# Minibinder changes against Motiliproteus FliT

The target is the flagellar protein FliT from Motiliproteus.

Target sequence: MTSTQIDLNGLISEVDQALRLGQELIEALETVKTEDELLPVLERRQQQLMSLPLERLQGVVLPSALTDKLSKLWQQDGQITDLAIQQRRAVSQAIKTFRKGQSGVKTYQNISQQSR

Starting binder sequence: MEEEEELEPATFEEMKELWEEQREKYKKAFEKGKEAIREAKEAADSGLEYIFIVLEYVYKRLKDARVFLDAIIAFVNGKPLPRRAAFEERLARA

Computed backbone of the complex, before any changes:
Amino acid sequence: MTSTQIDLNGLISEVDQALRLGQELIEALETVKTEDELLPVLERRQQQLMSLPLERLQGVVLPSALTDKLSKLWQQDGQITDLAIQQRRAVSQAIKTFRKGQSGVKTYQNISQQSR
Amino acid sequence: MEEEEELEPATFEEMKELWEEQREKYKKAFEKGKEAIREAKEAADSGLEYIFIVLEYVYKRLKDARVFLDAIIAFVNGKPLPRRAAFEERLARA
């Protein structure tokens, strides 16, 4: 049975979309975008990952073009994870800097309708 | 990365079940997480603290999906499917 022409093209397209969304997420993390931009890109990318039809791969011989892209997707995920760690660390450091210069001023009460 | 003796690998039927379970679990966790982030916005002590909470959420969602990608890569390479708990332990090294 040859399912290469139908399932393969669809699978490649879905992986390409995941890679494209991953690049958007990298850019969002690198530019320190607000939650309004960061979370939607994260959601779309993660939903695309979860939509990959792994169950359809059973018994199918995958061409190297597809396996290459899946490997790139795995590598990209590692890059995204490292970047998220780096950004979190940068924010943590910024918090420490504010606390070293602390003067009792609570500027974070301006960020939203906080009621502490 | 360790190849400690063969971990009990999932069968393909177990992998299908895990896949579907993770898919549904992730959808629900993501929606609830977005609500929790909105509530944290009111509770955060500073804008930097809020951003830190958001980035922690981002990291957790990346870790949740990483197990999924590890399963894909194992499957593509014809290797035993890993258990989620083992991957989560490895990803916690950051």

All structures and binding effects described here are computed rather than measured.

## L69F

Changing the starting binder's L69, in helix 3, to phenylalanine gives a poorer predicted binder. Leucine rests against the target's L49, L73 and D77, and the ring keeps these neighbors while adding W74. The site may suit a smaller, more adaptable side chain. The starting design remains the current lead.

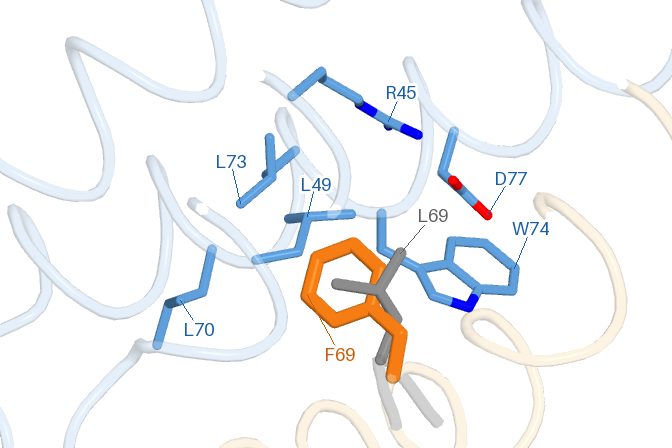
L69F near target L49, L73, W74 and D77, with the old side chain in gray, the new one in orange and target residues in blue. Each close-up shows one of several predicted models, with close polar atoms joined by dashes; the text follows the consensus of the predictions, so the two can differ.

## F75M

With F75M, predicted affinity is about the same. In helix 3, phenylalanine meets the target's L57, while flexible methionine also reaches L54 and Q58. Elsewhere, binder E20 comes near the like-charged target E55. The aromatic ring appears dispensable, but the change is not kept.

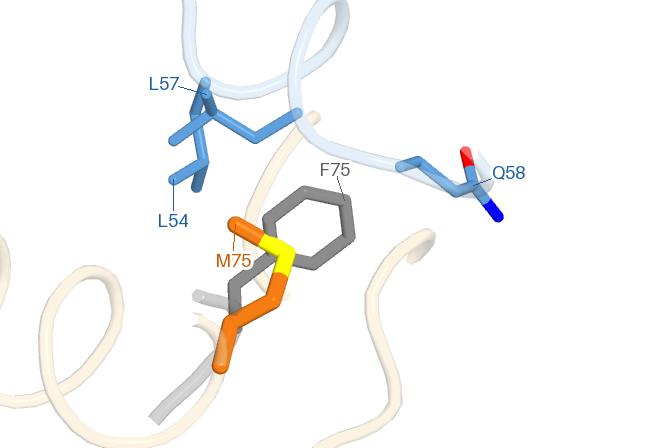
F75M with target L54, L57 and Q58.

## E42L

E42L has no clear predicted effect and is set aside. Neither glutamate nor leucine at this helix 2 position makes lasting contact with FliT, so the added hydrophobic surface has no evident partner. A salt bridge appears between binder E49 and target R99 without apparent benefit.

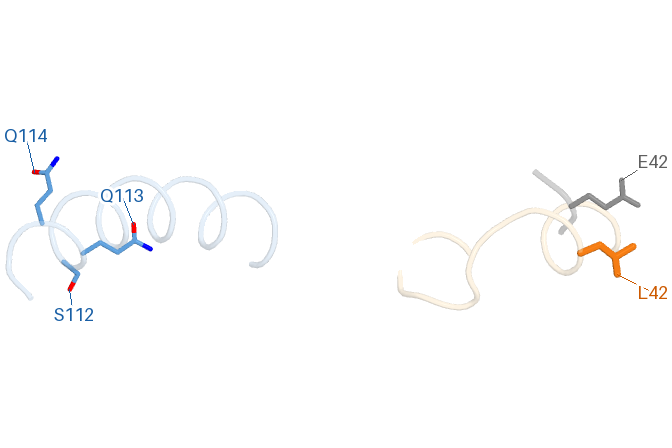
E42L with target S112, Q113 and Q114.

## I72F

The I72F mutant is a comparable predicted binder, and the current lead stands. Isoleucine in helix 3 touches the target's L54 and L70. Phenylalanine extends to L52 and L57 as well, and binder V76 picks up target L62. This leucine-rich patch seems to accept a ring without rewarding it.

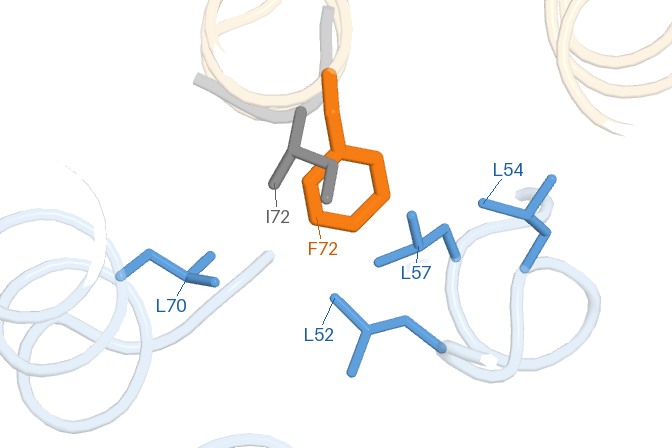
I72F among target L52, L54, L57 and L70.

## F52Y

Predicted affinity holds steady with F52Y, which is not adopted. The helix 3 phenylalanine lies against the target's R88, V91, S92 and I95. Tyrosine retains only the polar R88 and S92, and binder E56 loses its salt bridge to target R88. In this background, those losses carry no evident cost.

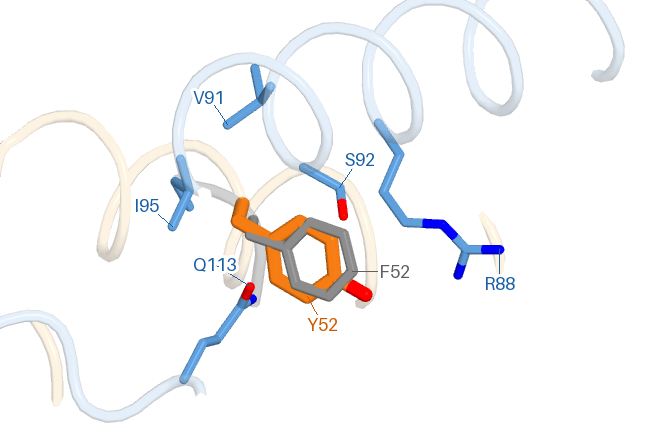
F52Y with target R88, V91, S92 and I95.

## E56P

Predicted affinity falls with E56P. Glutamate leans on the target's R88 and forms a salt bridge with it, whereas proline only grazes it. Binder L48 also loses target A94 and I95, and binder F30 loses target L42, despite new contacts elsewhere. Since the bridge disappears harmlessly in F52Y, the likelier cause is proline distorting helix 3, as it has no backbone NH to donate.

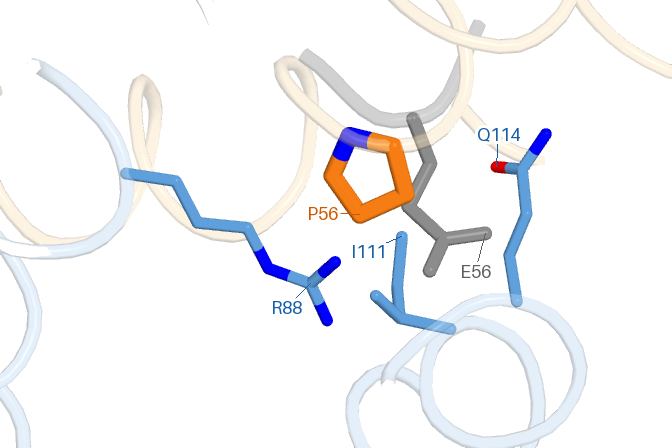
E56P with target R88, I111 and Q114.

## L62K

L62K brings a large predicted loss. The binder's leucine, midway along helix 3, sits against the target's L42 and I80. With lysine, the complex cannot be modelled reliably, so its new contacts are unknown. The cost of burying a charge between hydrophobic side chains is a plausible explanation.

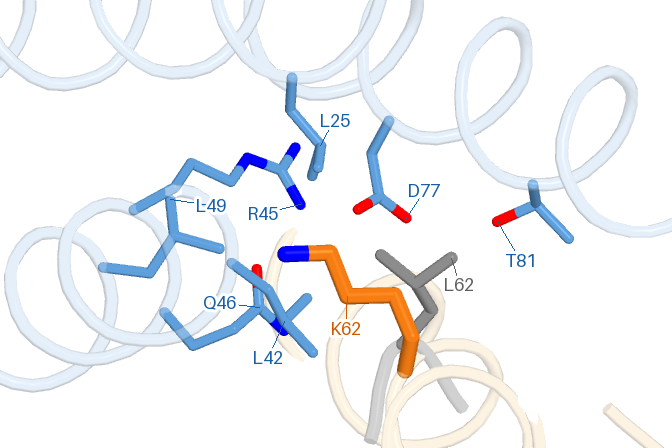
L62K laid onto the earlier design's pose, with target L42, R45, Q46, D77 and T81.

## E31Q

For E31Q, the predicted effect is neutral. This helix 2 glutamate lies near the target's E43, and glutamine removes the like-charge pairing without forming a stable contact of its own. Any repulsion is probably weak, and the current lead keeps E31.

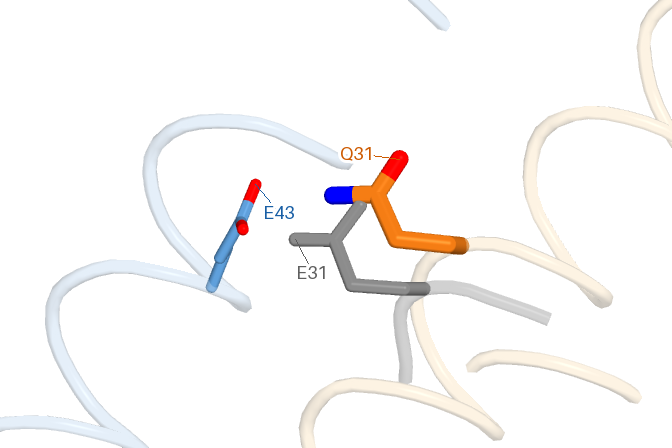
E31Q with target E43.

## G47E

G47E leaves predicted affinity essentially unchanged and is not carried forward. Glycine in helix 3 has no persistent target contact, and glutamate merely brushes R116, the target's last residue. Opposite charges at a chain end may meet too loosely to matter.

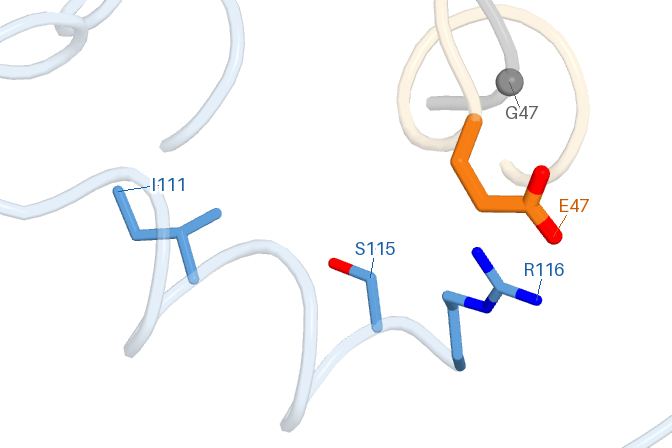
G47E with target I111, S115 and R116.

## V54I

The V54I mutant shows neither a predicted gain nor a loss, so valine stays. In helix 3, valine rests on the target's E35, while the slightly longer isoleucine makes only glancing contact with E35 and L38. The extra carbon apparently finds no cavity to fill.

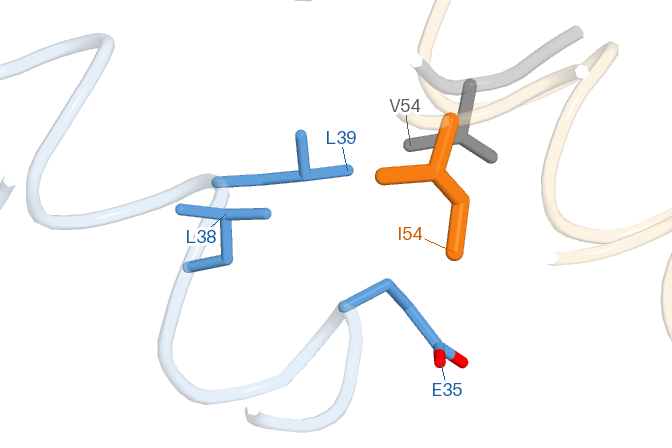
V54I with target E35, L38 and L39.

## I73E

Predicted affinity is similar with I73E, and the current lead is unaltered. Isoleucine in helix 3 contacts the target's S71 and W74. Glutamate keeps W74, and binder F75 gains target L62. Tolerance of a charge suggests a partly exposed position where the carboxylate can remain in water.

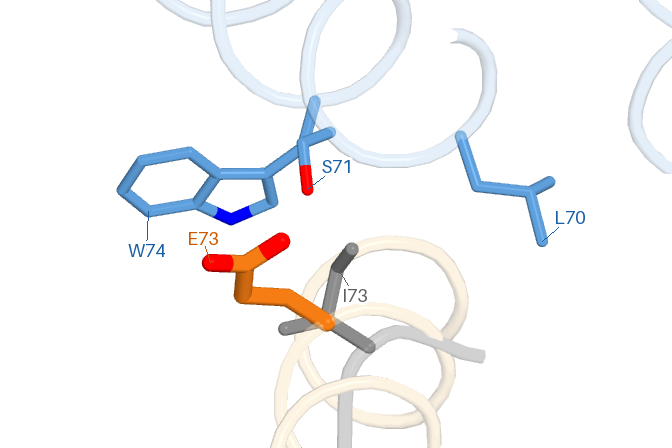
I73E with target L70, S71 and W74.

## F12Y

F12Y makes little difference to predicted affinity and is left behind. The helix 2 ring trades the target's Q58 for E55, and binder E31 no longer sits close to target E43. Both ring partners are polar, which may be why the added hydroxyl is easily accommodated.

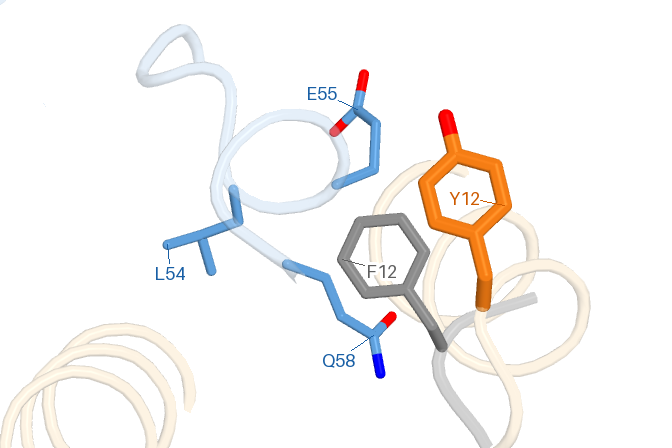
F12Y with target L54, E55 and Q58.

## L62N

With L62N, predicted affinity is far lower. Asparagine replaces the helix 3 leucine that meets the target's L42 and I80, and no dependable binding arrangement emerges. Asparagine is neutral, so charge alone cannot account for this position's sensitivity. Together with L62K, the result suggests a need for a hydrophobic side chain.

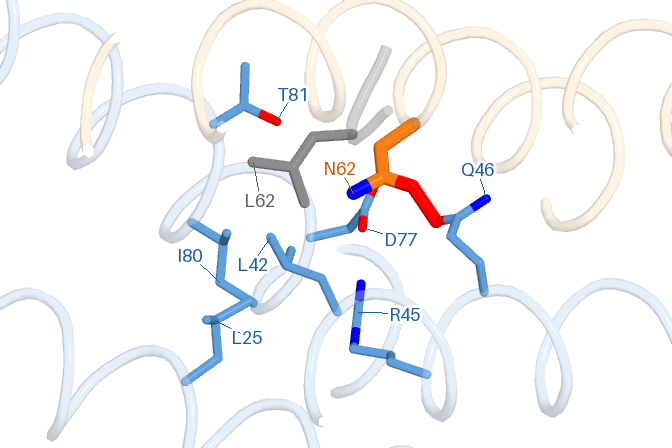
L62N with target L42, R45, Q46, I80 and T81.

## A65L

A65L is a better predicted binder and becomes the current lead. Alanine in helix 3 scarcely reaches the target's Q46, L49 and M50, while leucine settles against them all, probably filling a largely hydrophobic gap. Other contacts appear too: binder E13 hydrogen-bonds to target Q58, binder E49 pairs with target R99, and binder V76 meets target L62. The latter two also occur in neutral mutants, which makes local packing the likelier source of the gain.

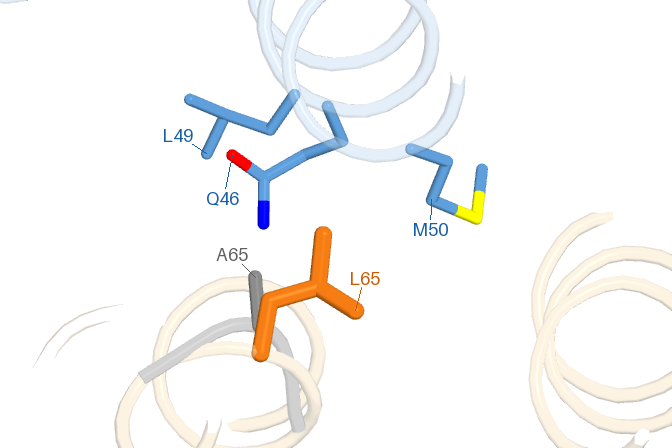
A65L with target Q46, L49 and M50.

## L65K

The predicted effect of L65K on the current lead is strongly negative. Lysine keeps the target's Q46 but gives up leucine's contacts with L49 and M50. Binder Y26 also loses target M50, although binder V76 gains target L70. Comparing alanine, leucine and lysine suggests that extra length helps only when it is nonpolar. L65 stays.

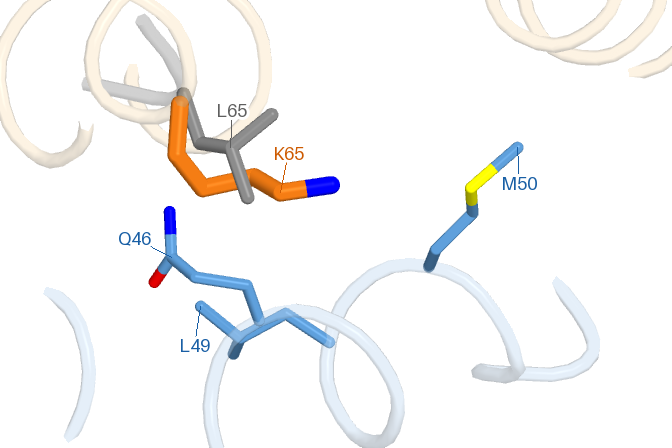
L65K with target Q46, L49 and M50.

## F75L

Predicted affinity rises with F75L, and this mutant, which retains L65, is now the current lead. Leucine contacts the target's L57 just as phenylalanine does, so the differences lie elsewhere. Binder F12 and K16 gain target E55, and binder M15 gains target L54. Hydrogen bonds from binder E13 to target Q58 and from binder R23 to the target's M50 backbone are lost.

A compact, branched side chain may let helix 2 settle closer to FliT. The neutral F75M result comes from a binder without L65, so either side-chain shape or background could explain the difference.

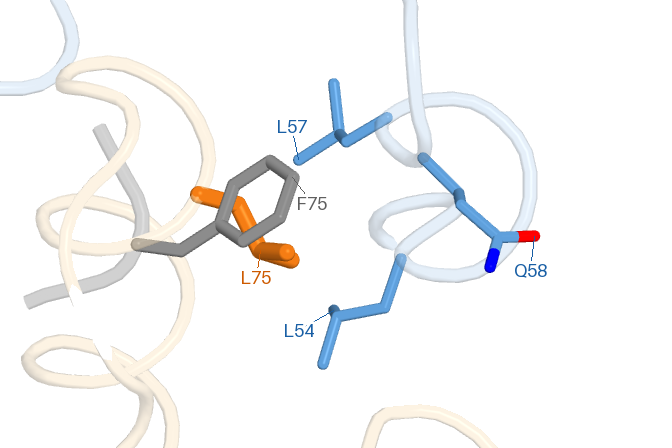
F75L with target L54, L57 and Q58.

## F52Y with L65 and L75

In the current lead, F52Y gives a predicted loss, and F52 is retained. Phenylalanine here touches the target's R88, V91 and S92, and tyrosine again drops the hydrophobic V91. The same change is neutral in the starting design despite also losing V91, so the contacts do not explain the difference. Tolerance of the hydroxyl seems to depend on the rest of the binder.

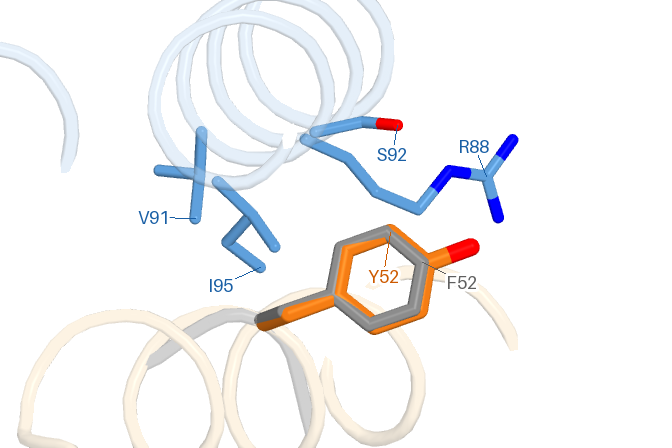
F52Y with target R88, V91, S92 and I95.

## E20R

E20R is a much poorer predicted binder and is discarded. Neither side chain at this helix 2 position holds a target contact. Farther away, binder I37 loses target E35, binder Y50 loses its hydrogen bond to that residue, and binder V54 gains target L39. Reversing the charge might disturb the binder's own helices, but the contacts give no direct explanation for so large a loss.

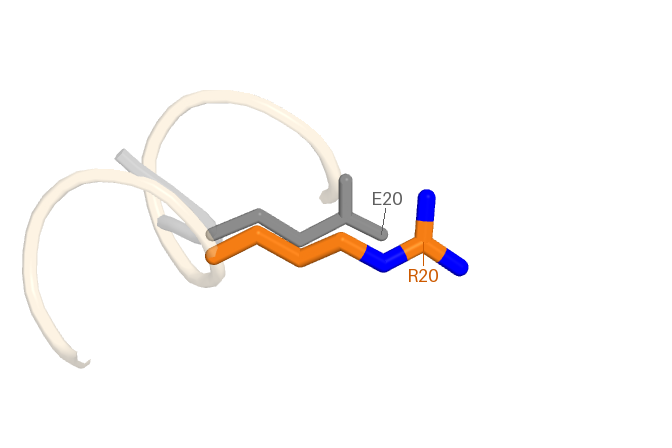
E20R, with no target residue close enough to be drawn.

## The resulting design

The best design overall carries A65L and F75L. Its predicted affinity is far higher than that of the starting binder, and its interface is modelled with confidence.

Final binder sequence: MEEEEELEPATFEEMKELWEEQREKYKKAFEKGKEAIREAKEAADSGLEYIFIVLEYVYKRLKDLRVFLDAIIALVNGKPLPRRAAFEERLARA

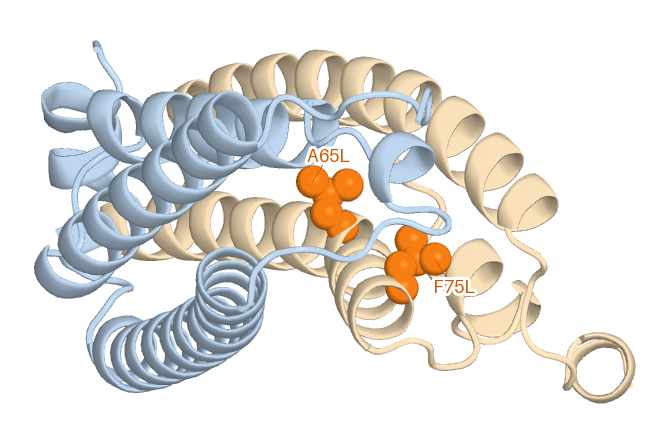
The whole final complex, with the target in pale blue, the binder in pale orange and side chains that differ from the start as orange spheres.

## What FliT wants from a binder

The predictions favor a hydrophobic face along binder helix 3. The strongest evidence is for leucine at 62, against target L42 and I80, and at 65, against target Q46, L49 and M50. They also favor leucine over phenylalanine at 69 and 75, and phenylalanine over tyrosine at 52 once L65 and L75 are present. Binder position 72 accepts either isoleucine or phenylalanine against the target's leucine patch.

In the modelled complex, binder W19, Y26 and F30 add aromatic contacts from helix 2. Binder Y50 hydrogen-bonds to target E35, and binder R66 forms a salt bridge with target D77. None of these binder residues is varied, so their individual importance is untested.

The predictions argue against polar or charged residues at binder position 62, lysine at 65, proline at 56 and arginine at 20, even though that last position has no lasting target contact. The changes tried at binder positions 12, 31, 42, 47, 54 and 73 are tolerated but bring no predicted gain. Overall, the predictions favor well-fitted aliphatic side chains on FliT's hydrophobic helical surface, and additional contacts alone do not guarantee higher predicted affinity.